Mutations in a nanobody against a muconolactone isomerase domain protein

The target was a bacterial muconolactone isomerase domain-containing protein.

Target sequence: MQILAVSKVAQGATMEKVSEHGPHEVKHTMEAYLDGKIRNFWFQVNRPGVVFILECENEDEARSILNEQPFVDVGLMEFDVFPLQPLLPFGTLIGRKLAF

Starting nanobody, numbered sequentially like the target: QVQLVESGGGSVQAGGSLRLSCAASGNISSIRIMGWFRQGPGKEREGVASIWTRSGDTYYTDSVKGRFTISQDNAKNTIYLQMNSLKPEDTAMYFCAGRRSAGWFGLYEGDYDYWGRGTQVTVSS

Modelled complex:
């Protein structure tokens, strides 16, 4: 399933930690993309942080993937997660029952 | 074209206060983050404070947290830096900057597109 993950800056985040862990954050994100765990990654245009689309089975797996991010591990960011389903009317329009 | 004009610099004794202003003009609608940077004698330029102009989220480098406050007046296209409890190590040329790119904290100078000429702040013992 796909899960929307929206970042927020953790209270107490510092620029020293960002500079120290930034290269590992970028590398880890690219590895997670190549492993199929992160399908999309974006900056939010009008507020701080990123949005991920995760590919995993459930919210617990989503949390495990996100907890491997260097910025999460060192307390720089947190995520809100929103599990997603396909739009049910798409199946109805093409005469197919969508499986979840 | 974007112009950024700083004002409010000067000399002050340690423990004093100053307020910097930065007026933005020109094609400013694409600017997402405004920031203050500083360069002290013999030092590299460093981020001091940033503000996300639409959400109002702010960030500070550790050495100024609790002493400096970034704010904005969107009606005047102006940002401010209120500097309280000034220390000799705050002595620097202070630069206003603006960026079109999204990001995290907005304190990395390499992401900024537009720069003011700077205003000098000198804090004596």
């Amino acid at each position: 399933m796909q899960i929307l993950a929206v970042s927020k800056v953790a209270q107490g985040a510092t620029m020293e930690k960002v500079s120290e862990h930034g290269p590992h954050e970028v590398k880890h994100t690219m590895e997670a993309y190549l492993d199929g765990k992160i399908r999309n990654f974006w900056f939010q245009v009008n507020r701080p942080g990123v949005v991920f689309i995760l590919e995993c089975e459930n919210e617990d797996e989503a949390r495990s993937i996100l907890n491997e991010q260097p910025f999460v591990d060192v307390g720089l960011m947190e995520f809100d997660v929103f599990p997603l389903q396909p739009l049910l009317p798409f199946g109805t329009l093409i005469g197919r029952k969508l499986a979840f | 074209q974007v112009q950024l004009v700083e004002s409010g610099g000067g000399s002050v004794q340690a423990g004093g206060s100053l307020r910097l202003s930065c007026a933005a003009s020109g094609n400013i609608s694409s600017i997402r983050i405004m920031g203050w940077f500083r360069q002290g004698p013999g030092k590299e330029r460093e981020g001091v404070a940033s503000i996300w102009t639409r959400s109002g989220d702010t960030y500070y480098t550790d050495s100024v947290k609790g002493r400096f406050t970034i704010s904005q007046d969107n009606a005047k296209n102006t940002i401010y830096l209120q500097m309280n409890s000034l220390k000799p190590e705050d002595t620097a040329m202070y630069f206003c900057a603006g960026r079109r790119s999204a990001g995290w904290f907005g304190l990395y100078e390499g992401d900024y597109d537009y720069w003011g000429r700077g205003t000098q702040v000198t804090v004596s013992s």

Nothing was measured in a laboratory; structures and outcomes alike were computed.

The first step, Y59K in the binder's CDR2, brought no real departure from the starting design in predicted affinity. Lysine lay against the target's V9 and P48 as tyrosine had, suggesting that its hydrocarbon stem could stand in for the ring, although binder G103 lost its backbone hydrogen bond to target G49. The starting design remained the baseline.

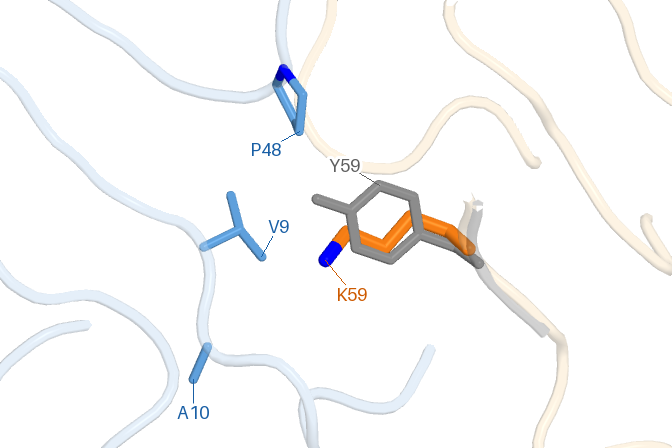
Y59K beside target V9, A10 and P48, with the old side chain in gray, the new in orange and target residues in blue. In every panel, a dashed line is a polar contact in that particular model; the discussion ignores those that don't recur across predictions.

R32L in CDR1, together with G103R in CDR3, was predicted to leave a poorer binder. R32 had touched the target's V45 and hydrogen-bonded to N46, while G103 had bonded backbone to backbone with G49. The variant could not be placed reliably on the target, so neither mutation could be singled out. Both were dropped.

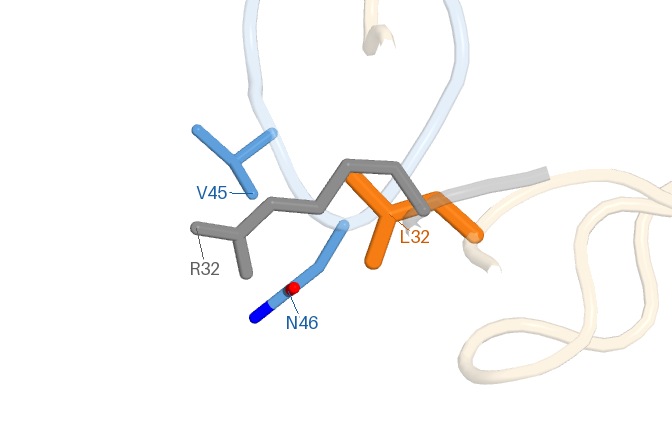
R32L with target V45 and N46.

For R54Y in CDR2, the prediction was essentially no difference. Tyrosine rested on the target's N46 as arginine had, while binder R32 lost its hydrogen bond to that residue. Position 54 apparently did not need a positive charge, and the baseline stayed as it was.

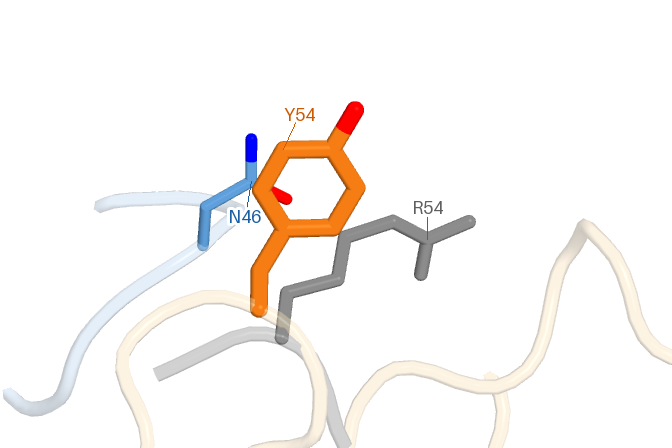
R54Y with target N46.

Predicted affinity after S55D in CDR2 and F105L in CDR3 stood below the baseline. S55 had adjoined the target's R47, and F105 had covered a nonpolar patch of V9, A13, M15 and V18. Aspartate might have paired with the arginine, and leucine offered a smaller hydrophobic surface, but no dependable model of the complex emerged to test either idea.

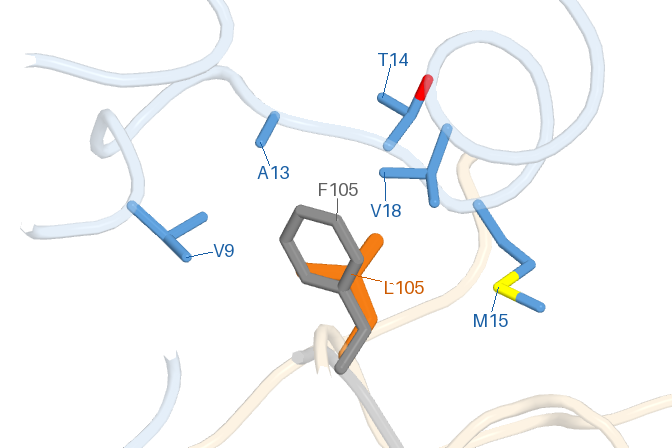
F105L with target V9, A13, T14, M15 and V18.

R32I with R54H improved the predicted affinity. Isoleucine kept the contact with the target's V45, giving up arginine's hydrogen bond to N46, and histidine still lay against N46. Binder Y59 gained a hydrogen bond to the target's V9 backbone and a contact with Q11, while W52 and W104 shed some packing. A branched hydrocarbon plausibly suited the valine better than a charged chain, though the credit could not be divided. This double mutant became the baseline.

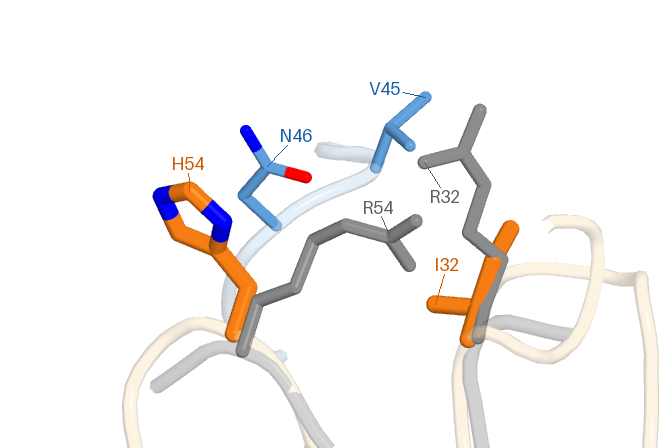
R32I and R54H with target V45 and N46.

Against the new baseline, S55R was predicted to weaken binding. Serine had hydrogen-bonded to the backbone of target N46 and touched R47. Arginine reached N46 without that bond and brought its positive charge close to that of R47. Repulsion and the missing bond probably both contributed, and serine was retained.

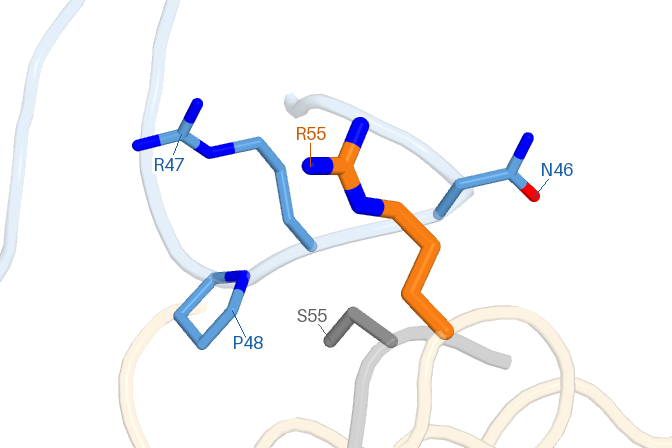
S55R with target N46, R47 and P48.

The computed result for G103L with F105Q was far worse. The binder's G103 had bonded to the target's G49 backbone, and F105 had packed against V9, A13 and V18. No trustworthy pose was found for the variant. Crowding at the glycine site and a polar amide on a nonpolar patch were both possible causes.

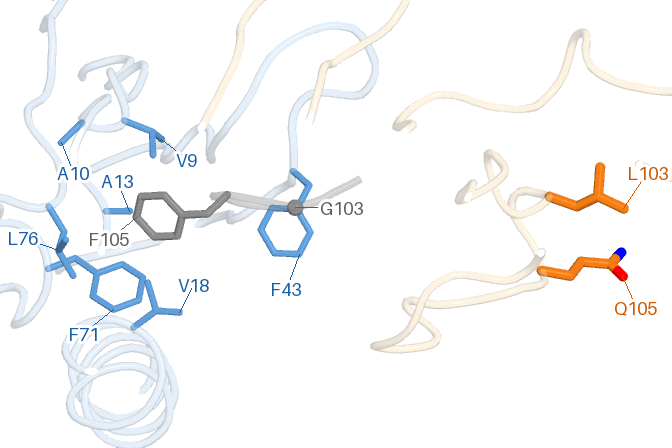
F105Q and G103L laid onto the baseline's pose, with target V9, A10, A13, V18, F43, F71 and L76.

D57I in CDR2 put the predicted affinity below the baseline. Isoleucine kept aspartate's contact with the target's P48 and added R47, but binder S55 lost R47, and Y59 lost Q11 and its bond to V9. The hydrophobic side chain may have unsettled its neighbors, or a negative charge may simply have been more useful near R47.

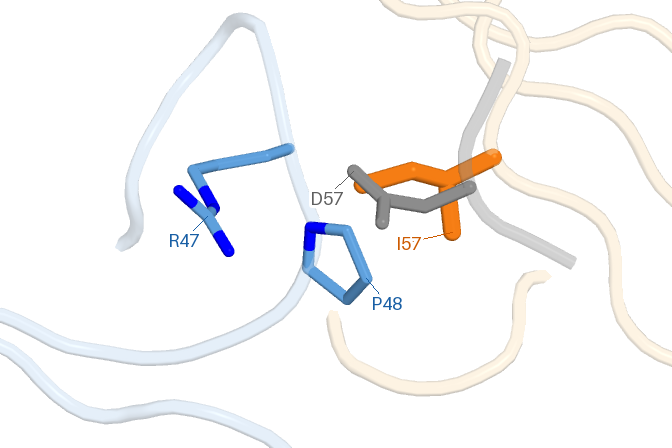
D57I with target R47 and P48.

Y59W, paired with L107D in CDR3, brought a predicted decline. Y59 had engaged the target's V9, Q11 and P48, and L107 had rested on M15. Neither replacement held a lasting contact, and binder G103 lost its bond to G49. Aspartate was an unlikely partner for methionine, but its share of the loss could not be separated from that of the bulky tryptophan.

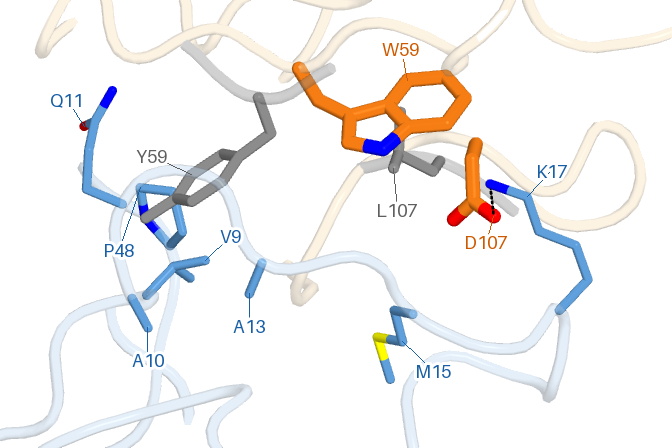
Y59W and L107D with target V9, A10, Q11, A13, M15, K17 and P48.

W52F and H54N, both in CDR2, were predicted to make a much poorer binder. Phenylalanine kept tryptophan's contacts with the target's R47 and P48 and added N46, while asparagine hydrogen-bonded to N46 where histidine had packed. Nearby, binder S55 lost R47, D57 lost P48 and Y59 lost its bond to V9. The loop may have sat less well as a whole, but the contacts did not clearly explain so large a drop.

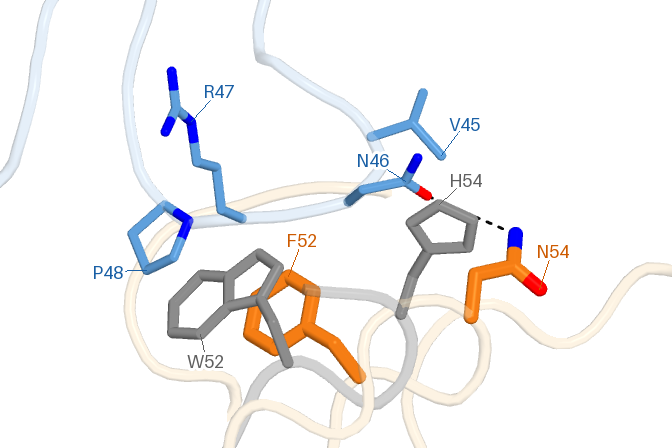
W52F and H54N with target V45, N46, R47 and P48.

The prediction for Y59D was also unfavorable. Aspartate kept no steady hold on the target, forfeiting tyrosine's backbone hydrogen bond to V9 and its packing on V9, Q11 and P48. Binder W104 gained contacts with S7, V9 and G49, evidently without making up the loss. A short, charged side chain seemed ill suited to this largely nonpolar surface.

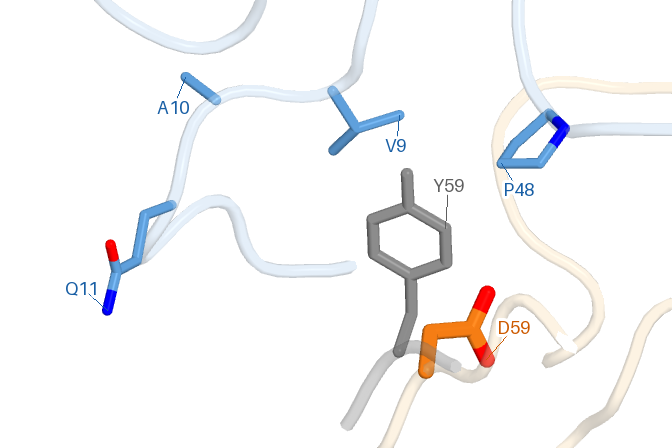
Y59D with target V9, A10, Q11 and P48.

After I32S and G103Y, predicted affinity stood far below the baseline. Serine only grazed the target's V45, and tyrosine met F43 while the backbone bond to G49 disappeared. Binder S55 and Y59 lost their hydrogen bonds too, as new ones formed from framework Y60 and T61 to target M15 and E16. The pattern suggested that the nanobody had shifted on the target.

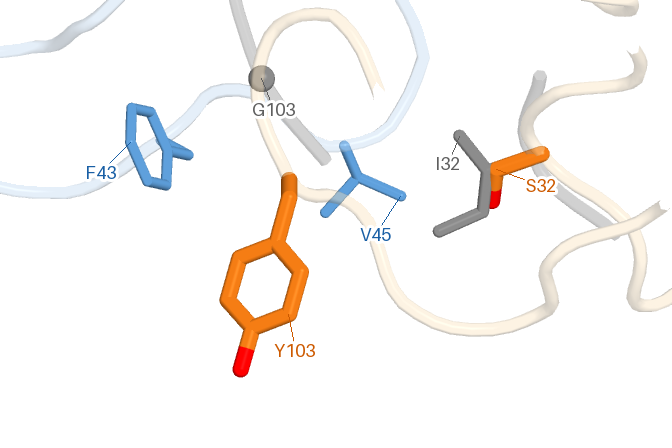
G103Y and I32S with target F43 and V45.

Y59V raised the predicted affinity. Valine gave up tyrosine's contacts with the target's V9, Q11 and P48, hydrogen bond included, and packed against M15 instead. Binder W52 regained N46, while S55 lost R47. Since the similarly short aspartate had fared badly, the benefit probably came from a compact hydrophobic group meeting methionine rather than from small size alone. Y59V joined R32I and R54H in the baseline.

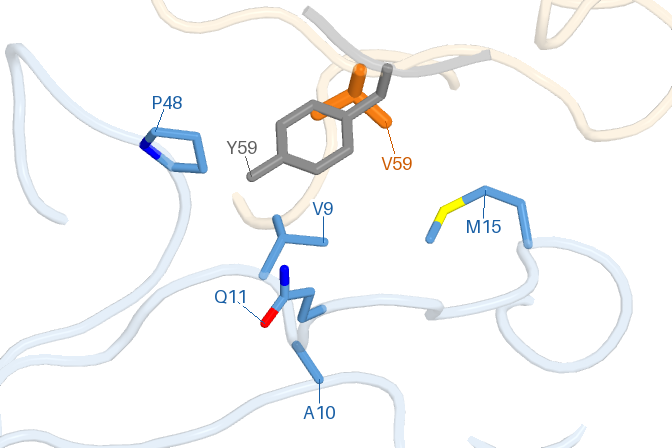
Y59V with target V9, A10, Q11, M15 and P48.

Against this baseline, I32E was predicted to bind much more weakly. Glutamate left the target's V45 for N46, and binder W52 and S55 lost their hydrogen bonds to the backbones of R47 and N46. New bonds from the framework to target E16 did not compensate. As a lone mutation, it suggested that isoleucine's contact with V45 helped hold CDR2 in place.

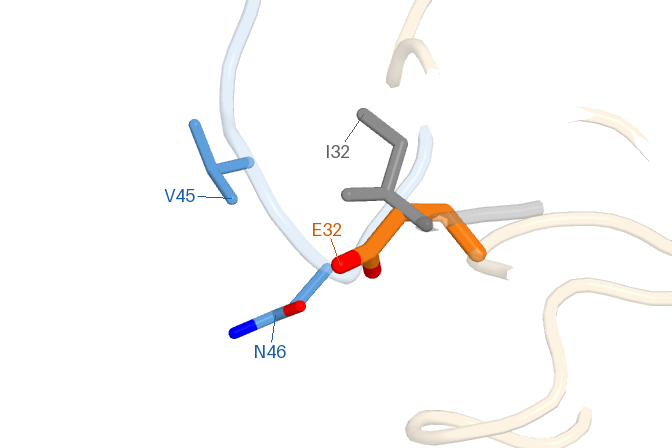
I32E with target V45 and N46.

I32G with F105Y was likewise computed to be far worse. Glycine had no side chain to offer the target's V45. Where F105 had contacted V9, M15, V18 and F71, tyrosine merely brushed V18, and the bonds from binder W52 and S55 were again lost. The added hydroxyl may have been unwelcome in the nonpolar patch, but the loss of isoleucine could have been enough by itself.

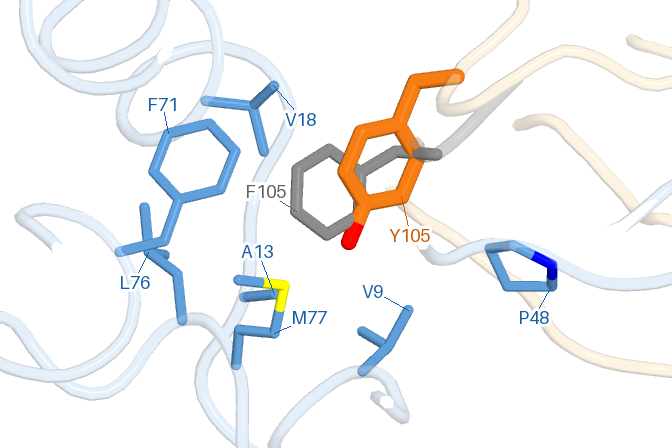
F105Y with target V9, A13, V18, P48, F71, L76 and M77.

Expected affinity after I32Q and L107F lay well below the baseline. Glutamine made only glancing contact with the target's V45 and N46. Phenylalanine kept leucine's contact with M15 and added T14, while binder W104 lost target E25. Weaker packing at position 32 fitted the earlier steps, though the larger ring at 107 could not be cleared of a part.

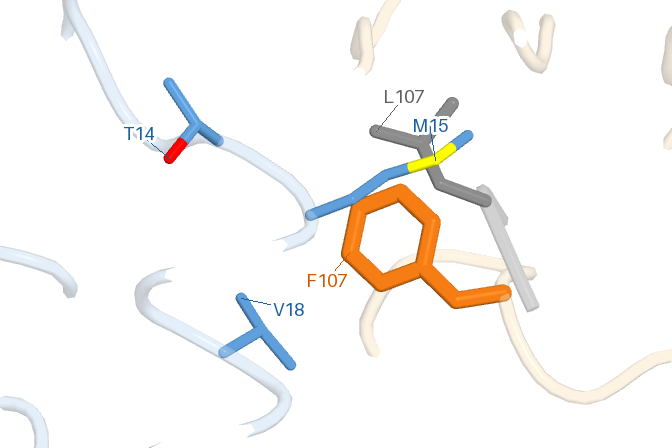
L107F with target T14, M15 and V18.

G103N produced a predicted decline. Asparagine touched the target's F43, but the backbone bond to G49 was gone, as were binder W52's bond to R47 and F105's contact with V9. Made alone, this mutation supported the inference that position 103 needed glycine, whose lack of a side chain would let the two backbones approach closely.

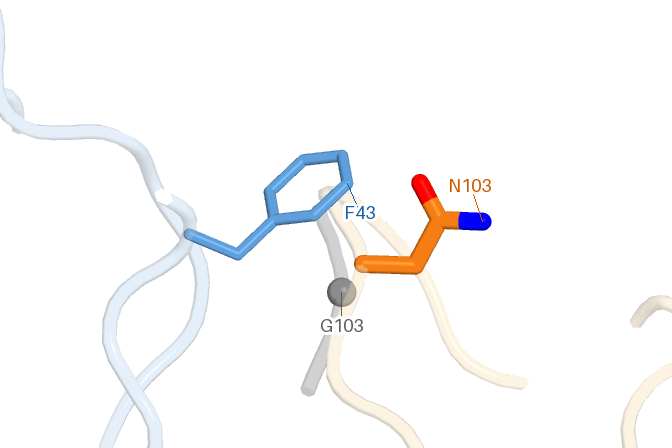
G103N with target F43.

W52L was predicted to leave a far poorer binder. Tryptophan had spanned the target's N46, R47 and P48 and hydrogen-bonded to the R47 backbone. Leucine had neither the broad ring nor a side-chain donor, which may explain the result, although the variant gave no reliable pose to inspect.

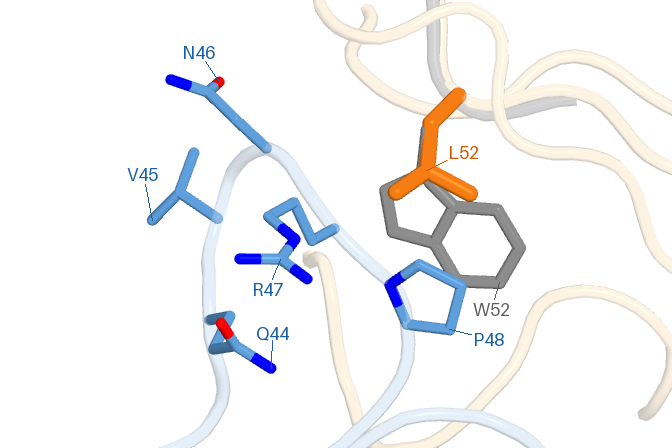
W52L laid onto the baseline's pose, with target Q44, V45, N46, R47 and P48.

The best design therefore carried R32I, R54H and Y59V. It was predicted to bind far better than the starting nanobody, with moderate confidence in the modelled interface.

Final sequence: QVQLVESGGGSVQAGGSLRLSCAASGNISSIIIMGWFRQGPGKEREGVASIWTHSGDTVYTDSVKGRFTISQDNAKNTIYLQMNSLKPEDTAMYFCAGRRSAGWFGLYEGDYDYWGRGTQVTVSS

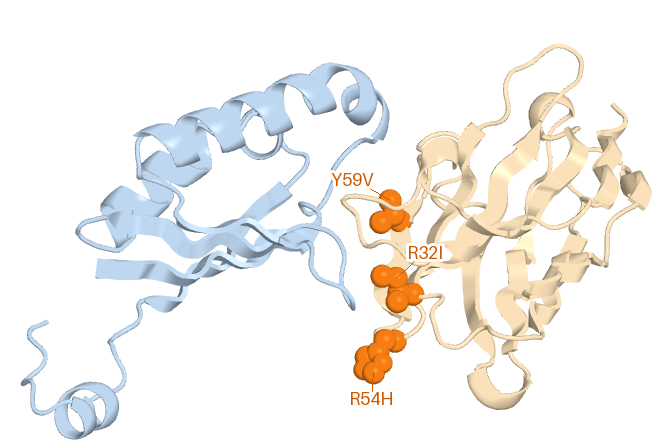
The whole final complex, with the target in pale blue, the binder in pale orange and side chains that differ from the start as orange spheres.

Along the target's loop from V45 to G49, the predictions favored a close fit with hydrogen bonds to the backbone. This meant isoleucine at binder position 32 against V45, tryptophan at 52 across N46 to P48, a small serine at 55 bonded to N46, aspartate at 57 beside P48, and glycine at 103 paired with G49. Position 54 was more tolerant, with histidine in the best design.

On the neighboring nonpolar surface, the predictions favored hydrophobic side chains: valine at binder position 59 and leucine at 107 against the target's M15, and phenylalanine at 105 against V9, M15, V18 and F71. The case for the last two rested only on paired mutations. Binder W104 packed on the target's E25, F43, V50 and F71, and framework D62 and K65 bonded to the backbone between A13 and E16, but none of these binder residues was varied.

The predictions argued against any of the side chains tried at 103, smaller replacements for W52, glutamate and probably other polar residues or glycine at 32, aspartate at 59, and a positive charge at 55 beside the target's R47.